Side-chain replacements in a minibinder against a CheY-like protein

The target was a CheY-like chemotaxis protein from Thalassotalea.

Target sequence: MQILVVDDKVNIHESIISLLQQYNVDVDVAINGLDGYEKAIVADYDLYIIDHLMPIMDGLQLVKSLKSRPNTADAPILFMTTKQLSYVEKLAEFPLFSAVIHKPIVPESFYQVINQLLPQNTVRQSL

Starting binder sequence: QKKEKEKIQKELEKAIKEMIAINWMLEILIKLYKEEKIDAKTFRKLEKKVRKRRKKLRKRIYKLAKKLQEAKKKEDFKQ

Here is the predicted structure of the unmutated complex.
Amino acid sequence: MQILVVDDKVNIHESIISLLQQYNVDVDVAINGLDGYEKAIVADYDLYIIDHLMPIMDGLQLVKSLKSRPNTADAPILFMTTKQLSYVEKLAEFPLFSAVIHKPIVPESFYQVINQLLPQNTVRQSL
Amino acid sequence: QKKEKEKIQKELEKAIKEMIAINWMLEILIKLYKEEKIDAKTFRKLEKKVRKRRKKLRKRIYKLAKKLQEAKKKEDFKQ
């Protein structure tokens, strides 16, 4: 199980990696939409966690690019933003998101969304 | 100054579109080689050219992004 986290801030990468430690997943990071796009064409990801606003290529441009490629179009997208849900719902790209999470990231909210997006045996078993 | 910022932004958008096209070109080239539609010598020659162009374009993209950031700082300082 491979997850790509795309955000221009290293502390966000570190926070998400820490939250995902209880899951049996491998996590790669990218620092902008172009970096994320280039990683997505050379590797297969089961989930994309994509920030809204980034330099060079933003999250909306990246989501559109991933959905336009057959090899990446079916993977779920968790969209991260500081904008209110009412704003996000009006975006033309809204139907492309599998879920939306608000920043700052709250662990309980993050786990609820991740558990919906990563069914099956991705949660590490105690023992 | 406003024209300079807009010019840099347009160049950056064009370069990003070119980068997407270059990466797609590389995917097609690899597919053609795997399907045995081109030989190894042709593949290596073309792949090297595409990767060299991609490297130059990446440098240009990051240079344009830095220029755009600097142009925004100058505009904000005047206000």

All structures and binding effects described here were predicted by computation, and none was measured experimentally.

The first candidate carried L12→H in the binder's first helix, where leucine had no lasting target contact. The replacement was predicted to strengthen binding and was kept. H12 hydrogen-bonded to the backbone of target I56, a bond that a leucine side chain cannot make and the likely source of the gain. Binder I16 shifted from target I56 to M57.

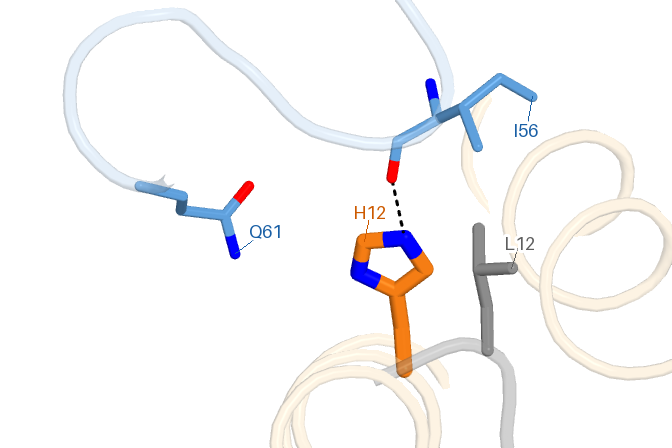
L12→H beside target I56 and Q61, with the old side chain gray, the new one orange and target residues blue. The close-ups each come from a single predicted structure, whose polar contacts are dashed; only those that persist from model to model count as bonds in the text.

E27→V altered a first-helix glutamate that formed a salt bridge with target R69. Predicted affinity decreased sharply from that of the running best. No reliable binding arrangement emerged, probably because valine could not pair with the arginine's charge.

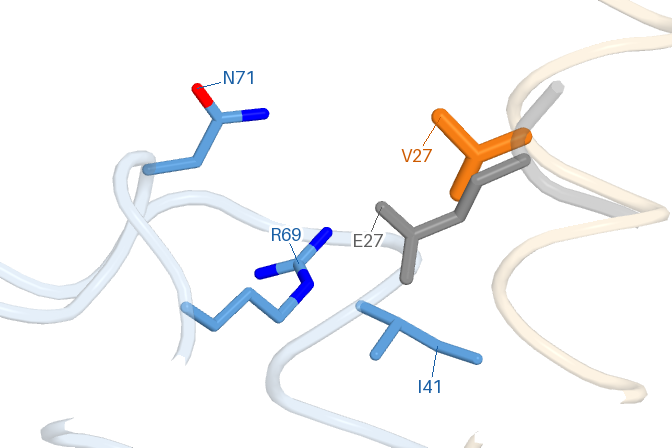
E27→V with target I41, R69 and N71.

I16→N replaced the isoleucine resting against target M57. This candidate was predicted to bind far more weakly and could not be placed with confidence. A polar amide was presumably a poor partner for the nonpolar methionine.

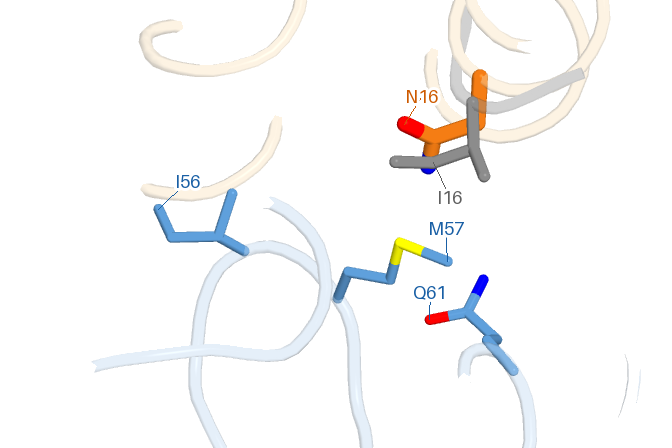
I16→N, overlaid on the earlier design's pose, with target I56, M57 and Q61.

W24→I and K48→G were tried together, one in each helix, at positions without steady target contacts. The pair brought a predicted gain and entered the running best. Neither new residue engaged the target consistently, so the contacts did not explain the result.

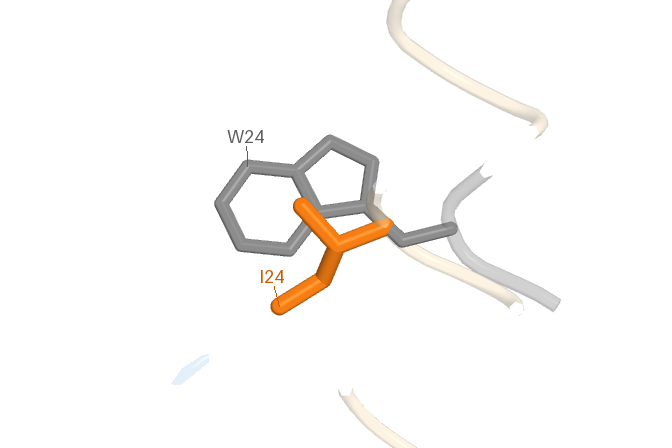
W24→I, with no target residue near enough to be drawn.

The next candidate combined E27→Q, at the salt bridge to target R69, with Y62→H in the second helix. Y62 had hydrogen-bonded to target N32 and packed against I56. A large predicted loss followed, with no dependable pose. Either the missing charge or the shorter ring could have been responsible.

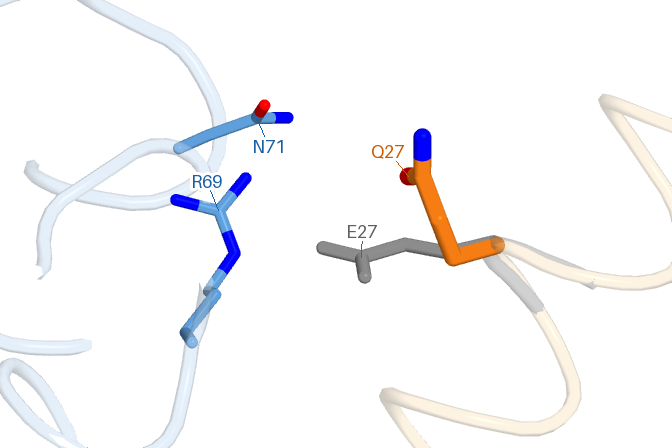
E27→Q, overlaid on the earlier design's pose, with target R69 and N71.

R54→W changed a second-helix arginine that only grazed target I41. It was predicted to weaken binding greatly. The model gave no trustworthy arrangement, leaving it unclear why tryptophan fared poorly in this design.

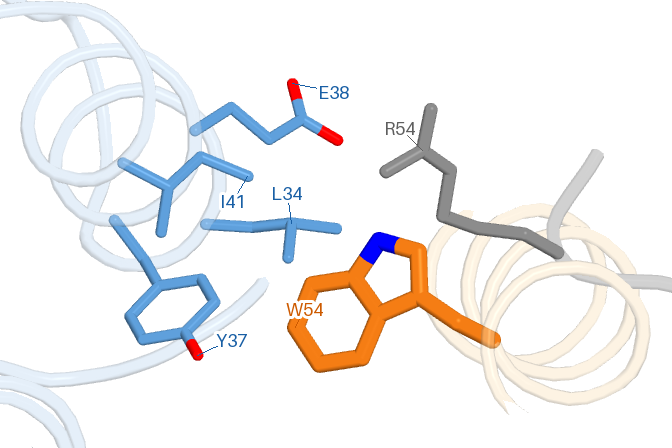
R54→W with target L34, Y37, E38 and I41.

E27→Y was paired with A65→V, changing the partner of target R69 and a second-helix alanine lying against target I56. Predicted affinity fell steeply, and the binder's placement was uncertain. Loss of the acid was a plausible cause, although valine might also have crowded I56.

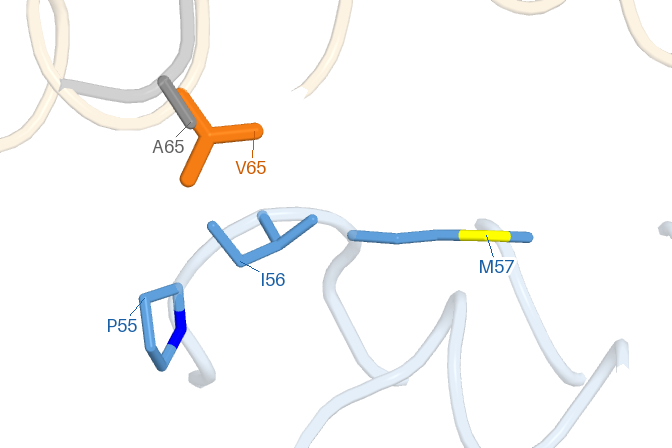
A65→V, overlaid on the earlier design's pose, with target P55, I56 and M57.

I20→G and Y62→I came next. Binder I20 had packed against target Y37 and S65, and Y62 against I56 while bonding to N32. The candidate was predicted to bind more weakly. G20 scarcely reached Y37, and I62 moved onto target L34, which binder I61 no longer touched. Binder I16 and M19 picked up target Q61 and Y37, respectively, but apparently could not make up for the lost packing and hydrogen bond.

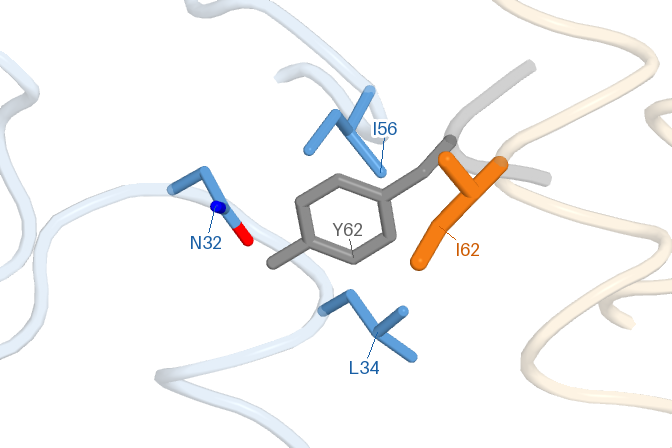
Y62→I with target N32, L34 and I56.

E13→K reversed a first-helix charge that brushed target Q61, while R58→Q altered the second-helix arginine salt-bridged to target E38. Together they were predicted to weaken binding severely, and no convincing pose remained. Losing the salt bridge was a likely contributor, but the replacements were not separated.

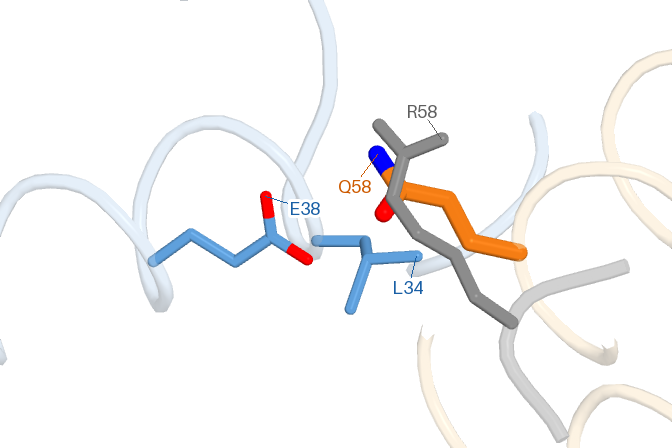
R58→Q with target L34 and E38.

E27→Q was then tried alone, opposite target R69. The result was a large predicted loss, again without a reliable pose. Since glutamine nearly matches glutamate in size and shape, this pointed to the negative charge as the essential feature.

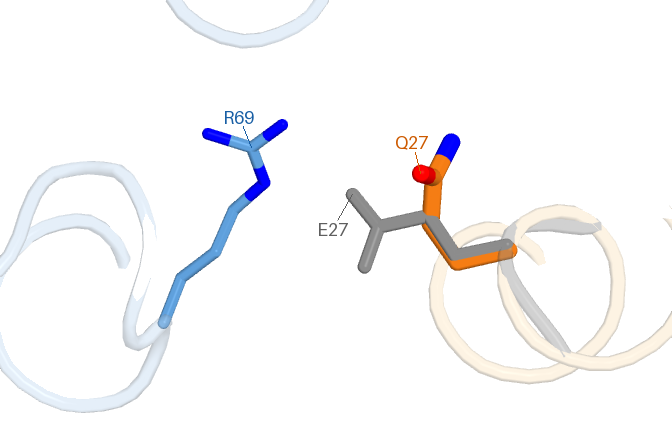
E27→Q, overlaid on the earlier design's pose, with target R69.

E27→D shortened the same partner of target R69 by one carbon. Predicted affinity increased, and aspartate was carried forward. D27 retained the salt bridge and added a hydrogen bond to target N71, while binder M19 gained packing against target Y37. The shorter acid seemed better placed to serve both loop residues.

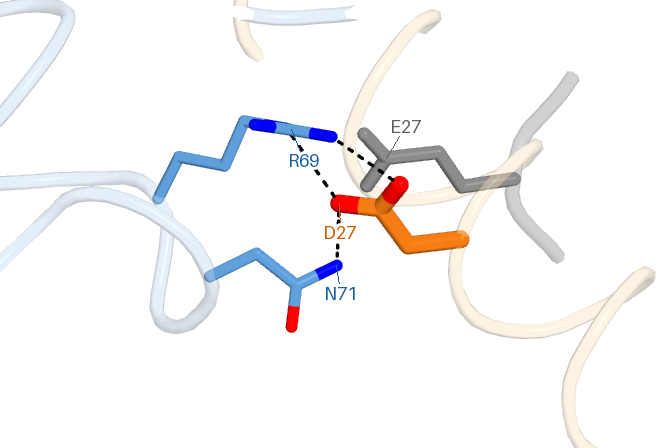
E27→D with target R69 and N71.

I20→L and I24→H changed neighbouring turns of the first helix. In the running best, I20 lay against target S65, and I24 lightly touched S68 and R69. This candidate was predicted to bind much more weakly. L20 packed against both Y37 and S65 of the target, whereas H24 had no steady contact. These modest changes did not account for so large a loss.

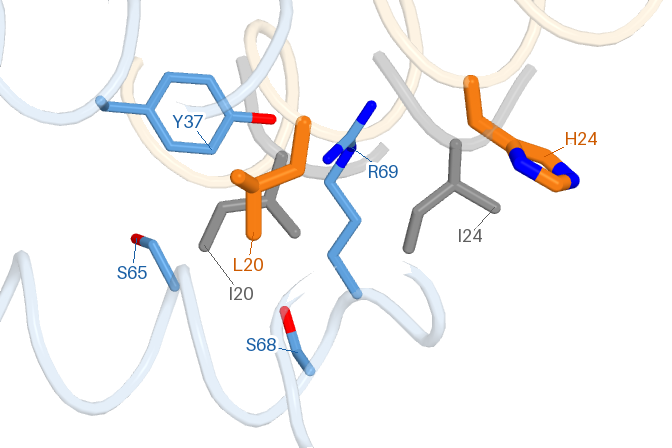
I20→L and I24→H with target Y37, S65, S68 and R69.

D27→N was combined with Y62→E. D27 had engaged target R69 and N71, while Y62 bonded to target N32 and by now covered both L34 and I56. Predicted affinity dropped heavily, and the complex could not be modelled confidently. Neutralising position 27 and putting a charge beside nonpolar residues were both plausible causes.

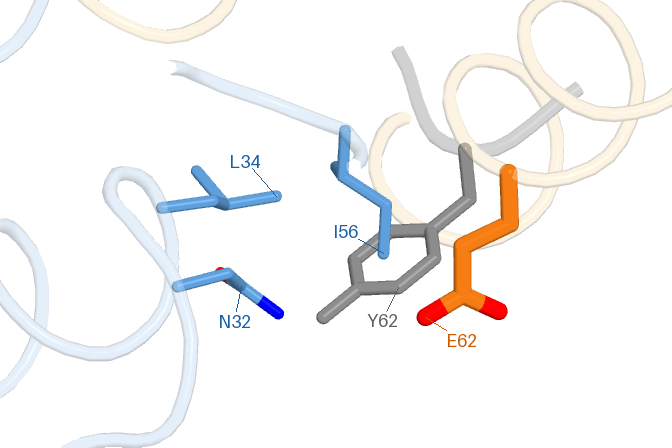
Y62→E with target N32, L34 and I56.

N23→A changed a first-helix residue packed against target Y37 and I41, and R44→K changed one with no regular target contact. The pair was predicted to strengthen binding and was retained. A23 kept both partners, while K44 remained off the interface. Binder I20 gained target Y37 and S68, and binder I24 reached target P70. The small alanine may have let the helix settle closer, though its effect was not isolated.

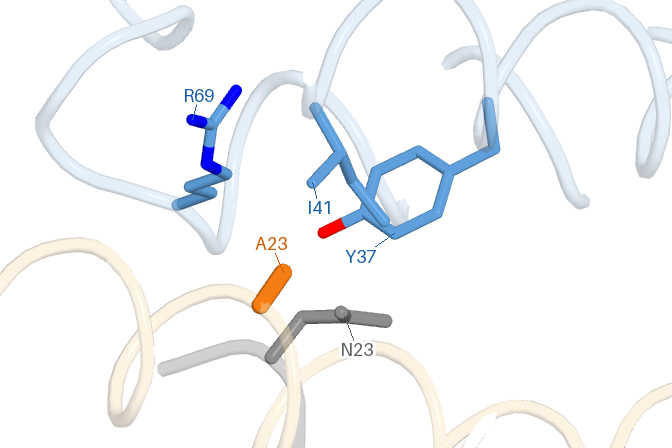
N23→A with target Y37, I41 and R69.

K5→I and L32→A, at positions lacking steady target contact, accompanied a second attempt at R54→W. Here R54 only skimmed target E38, I41 and V42. The candidate was predicted to bind more tightly and became the running best. I5 and A32 stayed off the interface, but W54 packed against target Y37, E38 and I41 and hydrogen-bonded to E38. Binder M19 gained target M57, and binder R58 lost packing against E38 while keeping its salt bridge. Tryptophan had fared badly alone, so any benefit apparently depended on other replacements, perhaps on room left by A23.

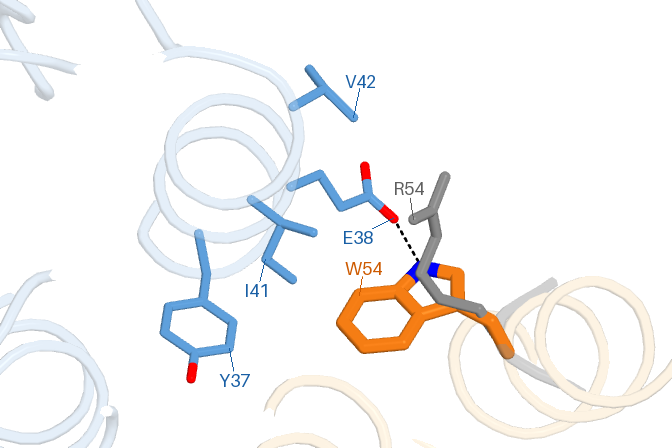
R54→W with target Y37, E38, I41 and V42.

M19→F, A23→E and R58→K were introduced together. M19 had packed against target L34, Y37 and M57, A23 against Y37 and I41, and R58 had paired with E38. A large predicted loss resulted. F19 exchanged M57 for E38, K58 preserved the salt bridge, and E23 added a hydrogen bond to Y37 and a salt bridge to R69. However, binder H12 and I16 lost target Q61, and binder I20 lost target S68. The bulkier residues may have displaced the first helix, outweighing the new bonds.

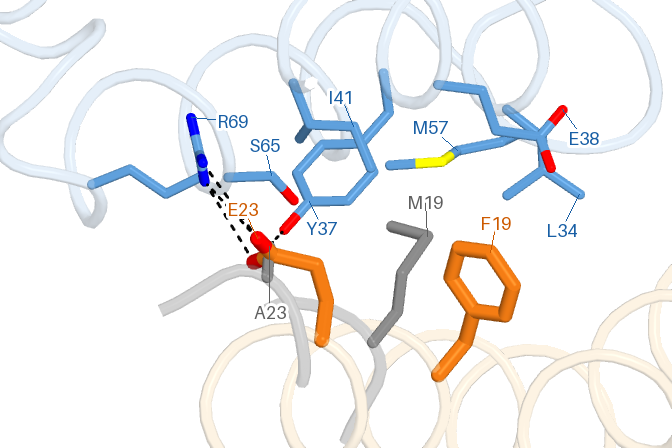
A23→E and M19→F with target L34, Y37, E38, I41, M57, S65 and R69.

W54→H reduced the ring that covered target Y37, E38 and I41 and bonded to E38. Predicted affinity decreased. H54 kept the bond and packing at E38 but reached neither Y37 nor I41, and binder I20 lost target S68. The broad face of tryptophan therefore seemed to matter beyond its hydrogen bond.

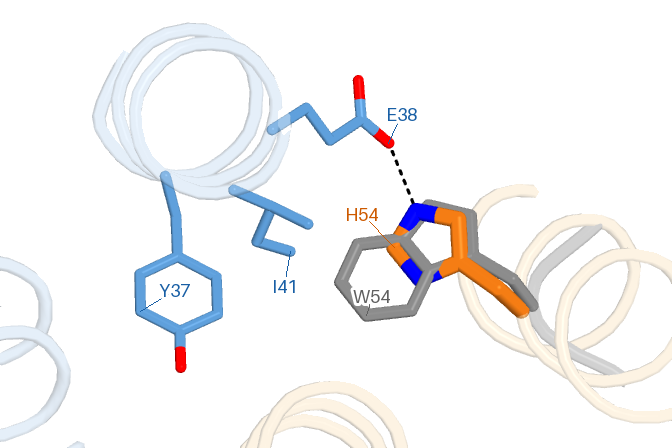
W54→H with target Y37, E38 and I41.

L26→M replaced a first-helix leucine in marginal contact with target I41. Predicted binding was essentially unchanged, and leucine stayed. M26 made no steady contact and binder D27 lost only its packing against target N71, consistent with a peripheral role for position 26.

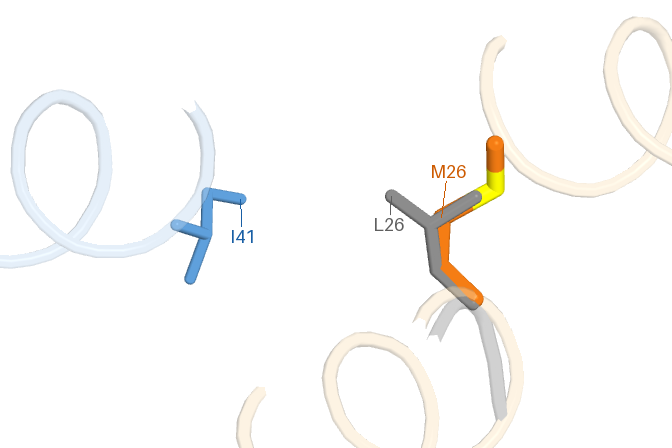
L26→M with target I41.

The best design overall thus carried K5→I, L12→H, N23→A, W24→I, E27→D, L32→A, R44→K, K48→G and R54→W. It had a confidently modelled interface and was predicted to bind far more tightly than the starting design.

Final binder sequence: QKKEIEKIQKEHEKAIKEMIAIAIMLDILIKAYKEEKIDAKTFKKLEGKVRKRWKKLRKRIYKLAKKLQEAKKKEDFKQ

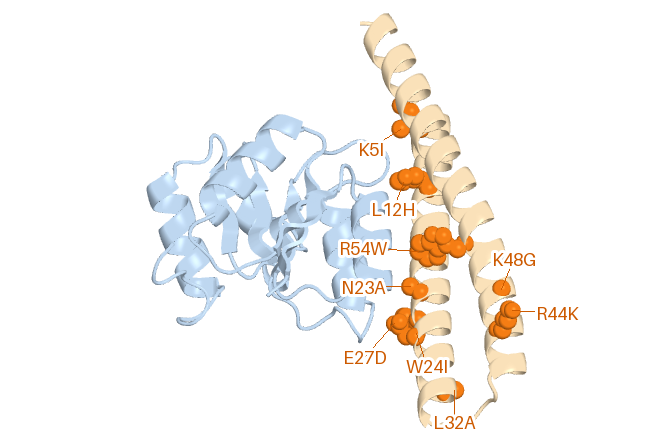
The final complex, with the target pale blue, the binder pale orange and side chains that differ from the start as orange spheres.

The predictions favored an acid at binder position 27 facing target R69, preferably aspartate, which also reached N71. They favored histidine at 12 for the backbone of target I56, and nonpolar residues along the first helix: I16 against target M57, M19 against L34, Y37 and M57, I20 against S65 and S68, a small A23 against Y37 and I41, and I24 against R69 and P70. On the second helix, the preferred design used W54 to cover target Y37, E38 and I41, although tryptophan helped only in the later background. R58 paired with target E38, Y62 bonded to N32, and I61, Y62 and A65 covered the patch formed by L34 and I56.

The clearest things to avoid, according to the predictions, were a neutral residue at 27, asparagine at 16 and shrinking the established W54 to histidine. Replacing I20, R58 or Y62, or enlarging M19, A23 or A65, also accompanied predicted losses, but only in combinations, so those cautions were less certain.